A loop glycine is the most distinctive residue of this site on ketohydroxyglutarate aldolase from Pseudonocardia. With no side chain to shield it, its backbone forms hydrogen bonds with both chains of the starting antibody Fv.

Target sequence: MSTTGRLLVSVADGHVADDVARACAAAGLQVEKVLTGVGVVVGTCDDPDALRGVTGVAAVEPDREVHLDRDQPGPA

Starting design: VH: QVQLVQSGAEVKKPGASVKVSCKAFGYTFTIGVIHWVRQAPGQGLEWVGWISPLSGRTNYAQKFQGRVTMTRDTSISTAYMELSRLRSDDTAVYYCARLHLTENSVDIWGQGTMVTVSS VL: DIQMTQSPSSVSASVGDRVTIACRASESVEDELNWYQQRPGKAPQLLIYAASSLQSGVPSRFSGSGSGTDFTLTINSLQPEDFATYYCQQLRYPPLTFGGGTKLEIK

Predicted complex (target, then binder):
Amino acid sequence: MSTTGRLLVSVADGHVADDVARACAAAGLQVEKVLTGVGVVVGTCDDPDALRGVTGVAAVEPDREVHLDRDQPGPA
Amino acid sequence: QVQLVQSGAEVKKPGASVKVSCKAFGYTFTIGVIHWVRQAPGQGLEWVGWISPLSGRTNYAQKFQGRVTMTRDTSISTAYMELSRLRSDDTAVYYCARLHLTENSVDIWGQGTMVTVSS
Amino acid sequence: DIQMTQSPSSVSASVGDRVTIACRASESVEDELNWYQQRPGKAPQLLIYAASSLQSGVPSRFSGSGSGTDFTLTINSLQPEDFATYYCQQLRYPPLTFGGGTKLEIK
Repeated sequence: MSTTGRLLVSVADGHVADDVARACAAAGLQVEKVLTGVGVVVGTCDDPDALRGVTGVAAVEPDREVHLDRDQPGPA
Repeated sequence: QVQLVQSGAEVKKPGASVKVSCKAFGYTFTIGVIHWVRQAPGQGLEWVGWISPLSGRTNYAQKFQGRVTMTRDTSISTAYMELSRLRSDDTAVYYCARLHLTENSVDIWGQGTMVTVSS
Repeated sequence: DIQMTQSPSSVSASVGDRVTIACRASESVEDELNWYQQRPGKAPQLLIYAASSLQSGVPSRFSGSGSGTDFTLTINSLQPEDFATYYCQQLRYPPLTFGGGTKLEIK
């Protein structure tokens, strides 16, 4: 879970992405990139749950592609 | 096999609304931010806004504030853009595109949806 | 809003030529600048992201350079299939504005 995978940290409304990135870094995030245009901080962290408590964090999601079923139909 | 498939062409009268869909295939829909971009005939590209499928958060270009609404349904991996109070100068091809967040790139584009607004 | 100014608006060149296209942002966008190719009647396609990173599958004759406010797309050894319109886009600050485009015509 909290291994070598990248994390995508969504910045909440009313917060500055650079400020949230600094707060996440203090909570253990190794910041790779701040994507201010879409309000996302990209990085790695041994304990992703610690990031969810940081002020200004709206969501934390692993950056990994989950393979969809090979015969996935388009939903009806 | 990663692709975005958009709904078909629309012809509308001024004052109506249009809702364009954009269905994602071959990747985890909640990871990529969906951008909407339009192009009037013979014109350049114009950014309309984005939606985060993960959070549902949006950001719209100022000229569309109050007329555009972007939504998504994660259960069917589909984003939507609705534009209301249509005018003739809204005639354009509307594209959806995925930003690959870890590469900070917009690397997959839908095929485009032509919206024609005429009396 | 960040204004993105592309130059030239059009260029005519021969197969084998080296072509450069400039893009200037009204304020720094750091390296958050993409280049796209659009052939007539088609959706845009990503060529370069992060100012200088070549998108997978794009021929190596395409390259990007610059940071901050001044960016360049270079096409070395122009090929007939490079006839298209090229756009830059900044991704740093909403609205995520595009340049006005550069139409490349092959002589």

All structures and outcomes here are computed predictions, and none has been tested experimentally. Numbering is sequential along each chain. Binder residues are marked heavy or light, and unmarked residues are the target's.

The glycine, G37, is held by heavy W50, light R92 and light P94, while heavy L101 rests on a hydrophobic patch of L8, L35 and V40. Each mutant is made from, and compared with, the best design so far, called the template.

## Heavy 99

Heavy L99→H is predicted to improve binding greatly. Leucine and histidine both lie against V38 from this CDR-H3 position. Elsewhere, light D31 loses its salt bridge with K33, and heavy R57 its packing against D13. A flat, polar ring may fit beside the valine better, but the contacts do not explain so large a gain. This mutant becomes the template.

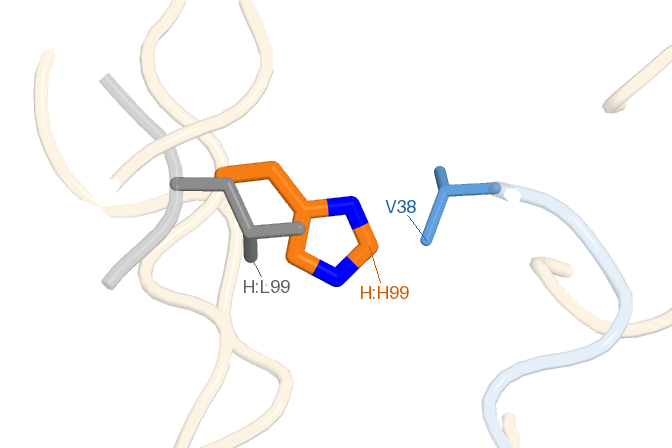
Heavy L99→H beside V38, with the old side chain gray, the new one orange and the target blue. Dashes in these pictures mark polar contacts in a single prediction; some don't hold up in repeat predictions, and the text doesn't count them.

## Heavy 27

Heavy Y27→F is expected to make little difference and is not kept. The CDR-H1 tyrosine only grazes E65, and phenylalanine has no lasting target contact, so the hydroxyl seems to contribute little.

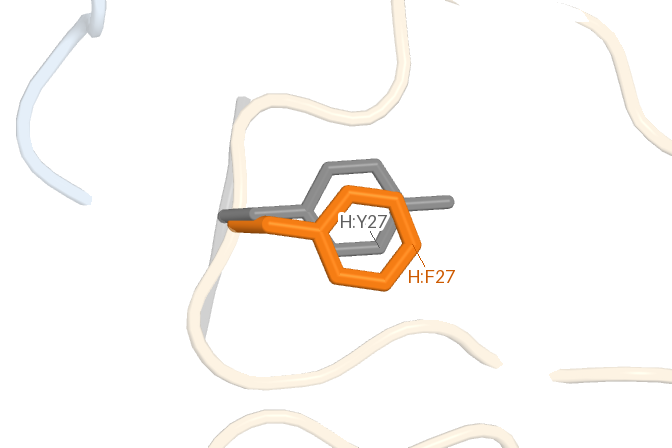
Heavy Y27→F, with the old binder laid onto the new pose and no target residue near enough to draw.

## Heavy 27 and 57

The predicted effect of heavy Y27→H + heavy R57→Y is neutral, and the template stands. In CDR-H2, tyrosine trades arginine's salt bridge with D13 and hydrogen bond to the V11 backbone for packing against V11, A12, D13 and A58. The histidine brushes V66 and H67, and heavy T28 gains contact with E65. Added packing may offset the lost polar bonds.

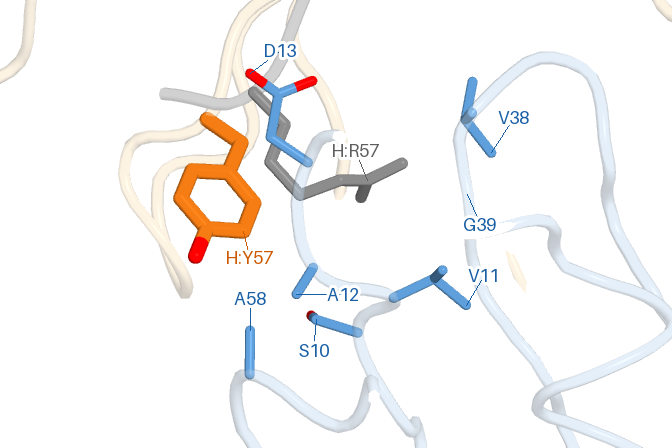
Heavy R57→Y among target residues including V11, A12, D13 and A58.

## Light 91

Light L91→F is expected to hurt binding and is dropped. Both side chains make only marginal contact with G37, so the contacts offer no explanation. The larger ring may crowd CDR-L3 next to light R92, whose backbone holds the target loop.

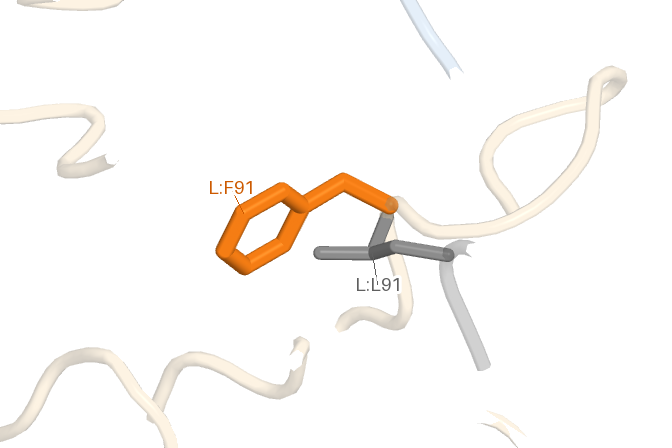
Light L91→F, with no target residue close enough to draw.

## Heavy 54 and light 96

Heavy L54→T + light L96→V is predicted to impair binding severely, and neither is kept. In CDR-H2, leucine spans A59 and E61, whereas threonine reaches only A59. In CDR-L3, valine loses a faint contact with G37. Both shorter side chains may leave gaps, but their effects cannot be separated.

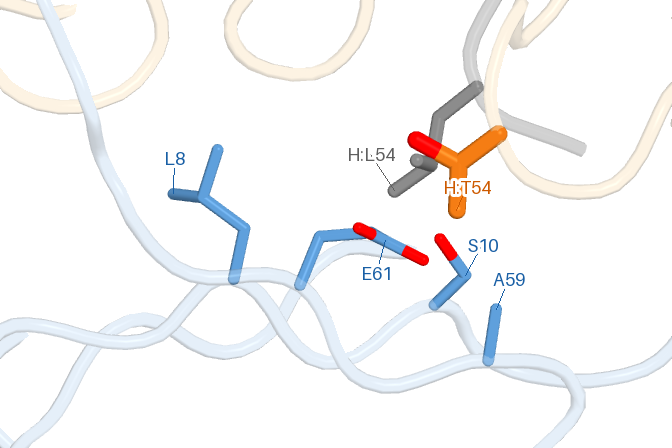
Heavy L54→T near L8, S10, A59 and E61.

## Heavy 55

Heavy S55→T is expected to help binding. The CDR-H2 serine has no stable target contact, while threonine just reaches S10 and A59. Its added methyl may fill a little space or steady the loop, though such faint contacts leave the cause uncertain. The replacement joins the template.

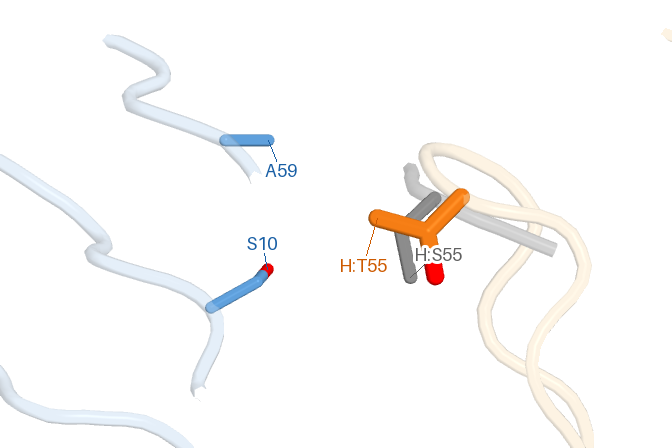
Heavy S55→T beside S10 and A59.

## Heavy 99 and 102

For heavy H99→Y + heavy T102→Y, the predicted effect is strongly negative. Heavy Y99 loses histidine's contact with V38. Heavy Y102 still meets R6 and adds V42, but gives up D63 and a backbone hydrogen bond to K33. Heavy I31 also leaves L8, and heavy N104 leaves L35.

New salt bridges, from heavy E103 to R6 and light D31 to K33, do not compensate. The two bulky rings may displace CDR-H3, though neither can be blamed alone. The template is unchanged.

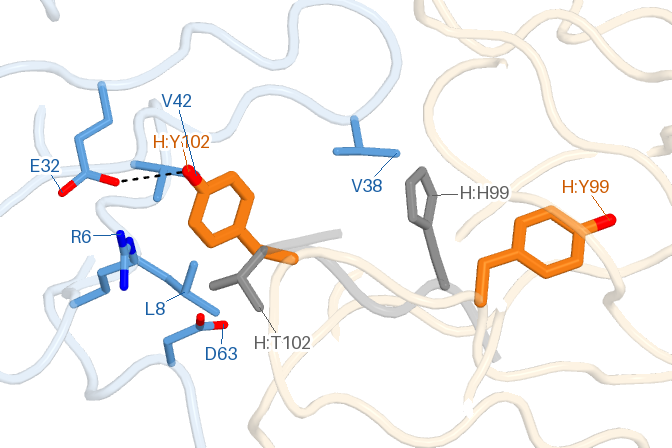
Heavy H99→Y + heavy T102→Y with R6, L8, E32, V38, V42 and D63.

## Light 96

Light L96→H leaves predicted binding about level and is not adopted. Where leucine only skims G37, histidine sits against it and hydrogen-bonds to its backbone. The cost of burying a polar ring may cancel the benefit of that bond.

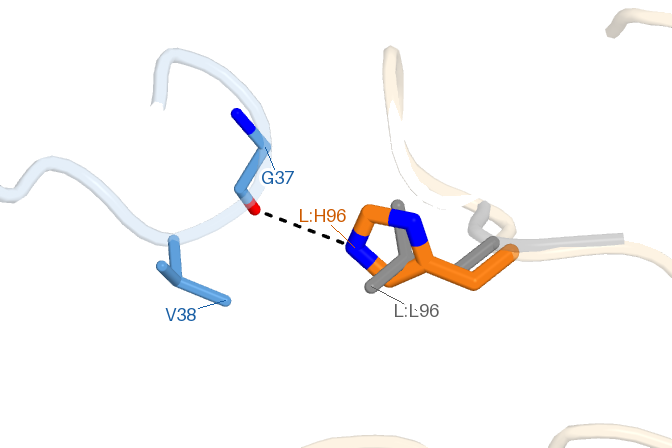
Light L96→H beside G37 and V38.

## Heavy 50

Heavy W50→R is predicted to impair binding, so tryptophan stays. Both residues lean on V38, but the hydrogen bond moves from the backbone of G37 to that of V38. A rigid indole probably covers this uncharged loop better than a flexible, charged side chain.

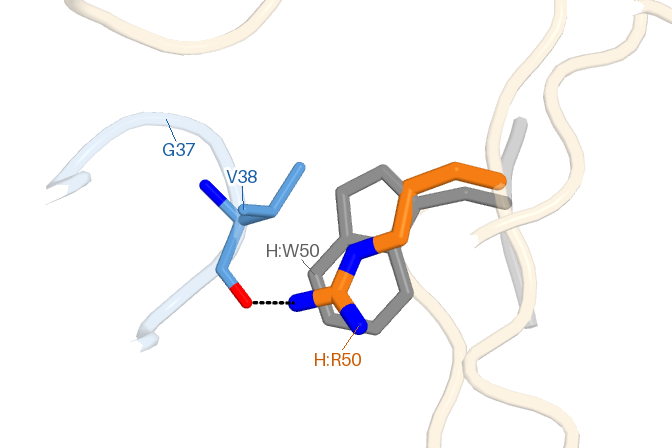
Heavy W50→R next to G37 and V38.

## Heavy 30

No real change is expected from heavy T30→D, which is set aside. Threonine's slight contact with E61 disappears, as does heavy I31's with L8. Aspartate may turn away from the like-charged glutamate, apparently at little cost to CDR-H1.

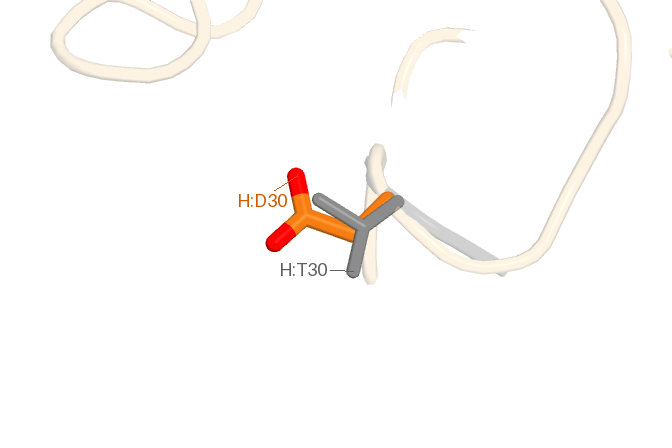
Heavy T30→D, with the old binder overlaid on the new pose and no target residue in drawing range.

## Heavy 31

The predicted effect of heavy I31→Y is negative, and the template stands. Isoleucine lies against L8, whereas tyrosine meets R64. Since the previous mutant loses the L8 contact without penalty, a poor fit of the large ring is the likelier cause.

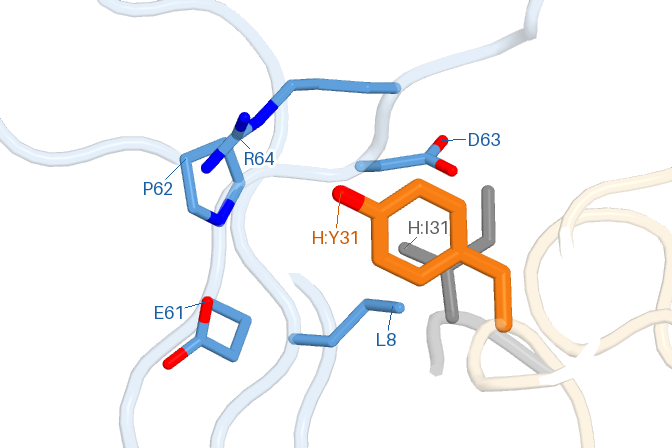
Heavy I31→Y with L8 and the stretch from E61 to R64.

## Heavy 54 and light 92

Heavy L54→Y + light R92→K is expected neither to help nor to hurt, and is not carried forward. Tyrosine keeps leucine's contacts with A59 and E61, although heavy I31 slips off L8. Lysine keeps the hydrogen bonds to T36 and G37. These use the binder's backbone, which probably explains why the side chain can vary.

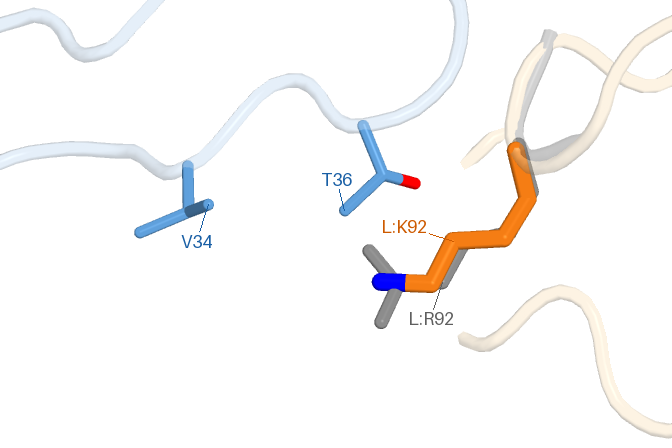
Light R92→K near V34 and T36.

## Heavy 104

Heavy N104→I is expected to hurt binding badly and is discarded. Isoleucine retains the contact with L35 and adds K33, which regains its salt bridge with light D31. However, the heavy T102 backbone loses its hydrogen bond to K33, and heavy I31 leaves L8. The same exchange at K33 occurs in the double tyrosine mutant, suggesting that the CDR-H3 shape supporting this hydrogen bond matters more than the salt bridge.

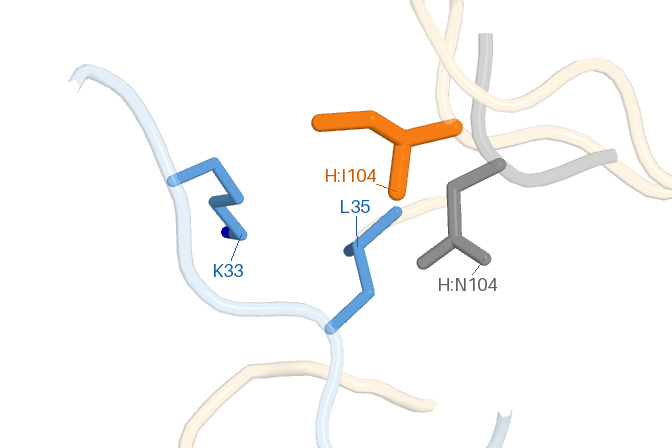
Heavy N104→I beside K33 and L35.

## Heavy 31 and 52

For heavy I31→T + heavy S52→N, the predicted effect is positive. Threonine keeps L8 and adds E61, while asparagine hydrogen-bonds to S10 from a CDR-H2 position where serine has no regular target partner. Heavy W50 gains packing against G37, heavy T102 against V42 and heavy N104 against K33, suggesting a closer fit overall. Neither replacement is tested alone, and both enter the template.

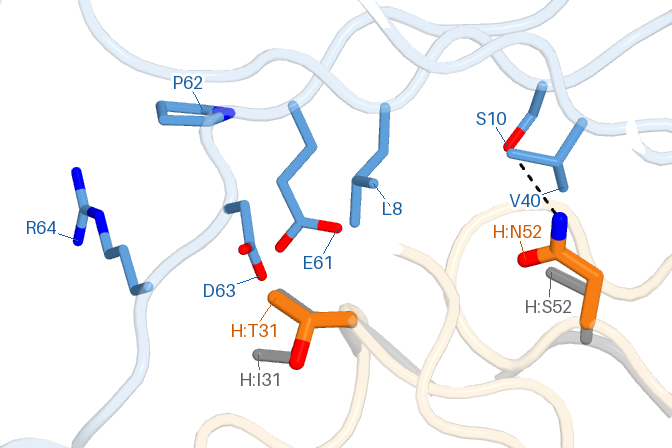
Heavy I31→T + heavy S52→N with target residues including L8, S10, V40 and E61.

## Heavy 100 and light 93

With heavy H100→Y + light Y93→Q, predicted binding hardly moves, and the template is retained. The new CDR-H3 tyrosine meets E65 more fully than histidine does, and heavy R98 gains a salt bridge there. Glutamine keeps only the G37 part of a faint contact with T36 and G37. Heavy R57 loses A12 and heavy T102 loses V42, perhaps balancing the gains.

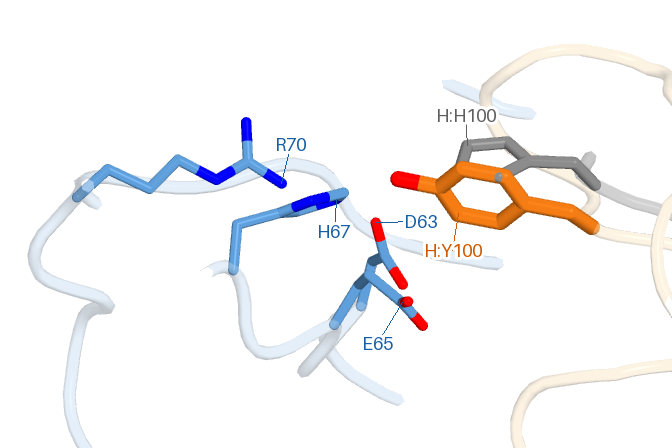
Heavy H100→Y near D63, E65, H67 and R70.

## Heavy 28

Heavy T28→S has a negligible predicted effect and is not kept. Threonine brushes E61, R64 and V66, serine brushes E61 and R64, and heavy T31 loses its contact with E61. The methyl appears dispensable at this edge of the interface.

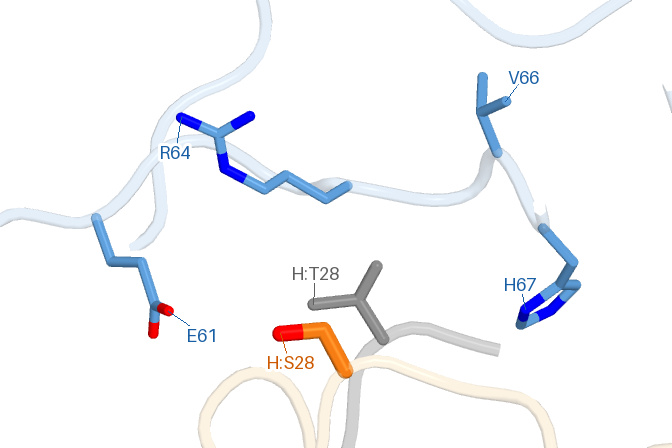
Heavy T28→S near E61, R64, V66 and H67.

## What the target wants

The best design carries heavy I31→T + heavy S52→N + heavy S55→T + heavy L99→H. It is predicted to bind far better than the start, and its interface is modelled with confidence.

Final design: VH: QVQLVQSGAEVKKPGASVKVSCKAFGYTFTTGVIHWVRQAPGQGLEWVGWINPLTGRTNYAQKFQGRVTMTRDTSISTAYMELSRLRSDDTAVYYCARHHLTENSVDIWGQGTMVTVSS VL: DIQMTQSPSSVSASVGDRVTIACRASESVEDELNWYQQRPGKAPQLLIYAASSLQSGVPSRFSGSGSGTDFTLTINSLQPEDFATYYCQQLRYPPLTFGGGTKLEIK

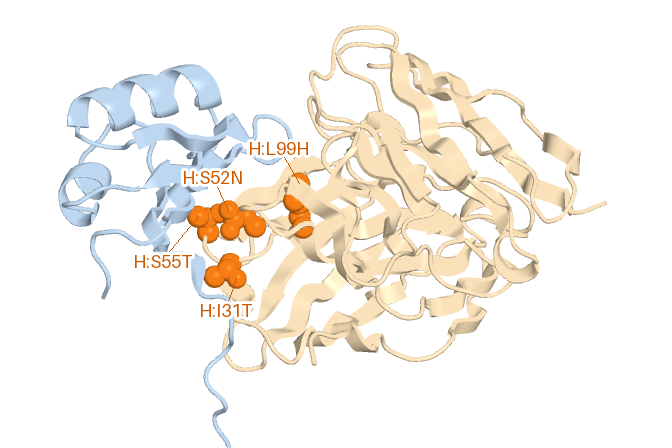
The final complex, with the target pale blue, the binder pale orange and side chains that differ from the start as orange spheres.

The predictions favor enclosing the loop from T36 to V38. That takes tryptophan at heavy 50, histidine at heavy 99, nonpolar contacts from heavy V33 and light P94, and the backbone of light 92, where arginine or lysine serves.

On the neighboring strands, they favor hydrophobic heavy L101 over L8, L35 and V40, flanked by compact polar residues: heavy T102 bonding to K33 and D63, and heavy N104 against K33 and L35. Heavy T31 and heavy N52 are favored as a pair, as is threonine at heavy 55. Heavy 54 appears to need enough reach for A59 and E61. In the final design, heavy T30 also hydrogen-bonds to E61 and heavy R57 pairs with D13, though both positions tolerate replacement in earlier templates.

The predictions disfavor large rings at heavy 31 and light 91, tyrosines at heavy 99 and 102 together, arginine at heavy 50, isoleucine at heavy 104, and shortening heavy 54 and light 96 together. Extra contacts around E65 bring no net predicted gain, and no mutant that adds a salt bridge improves on its template.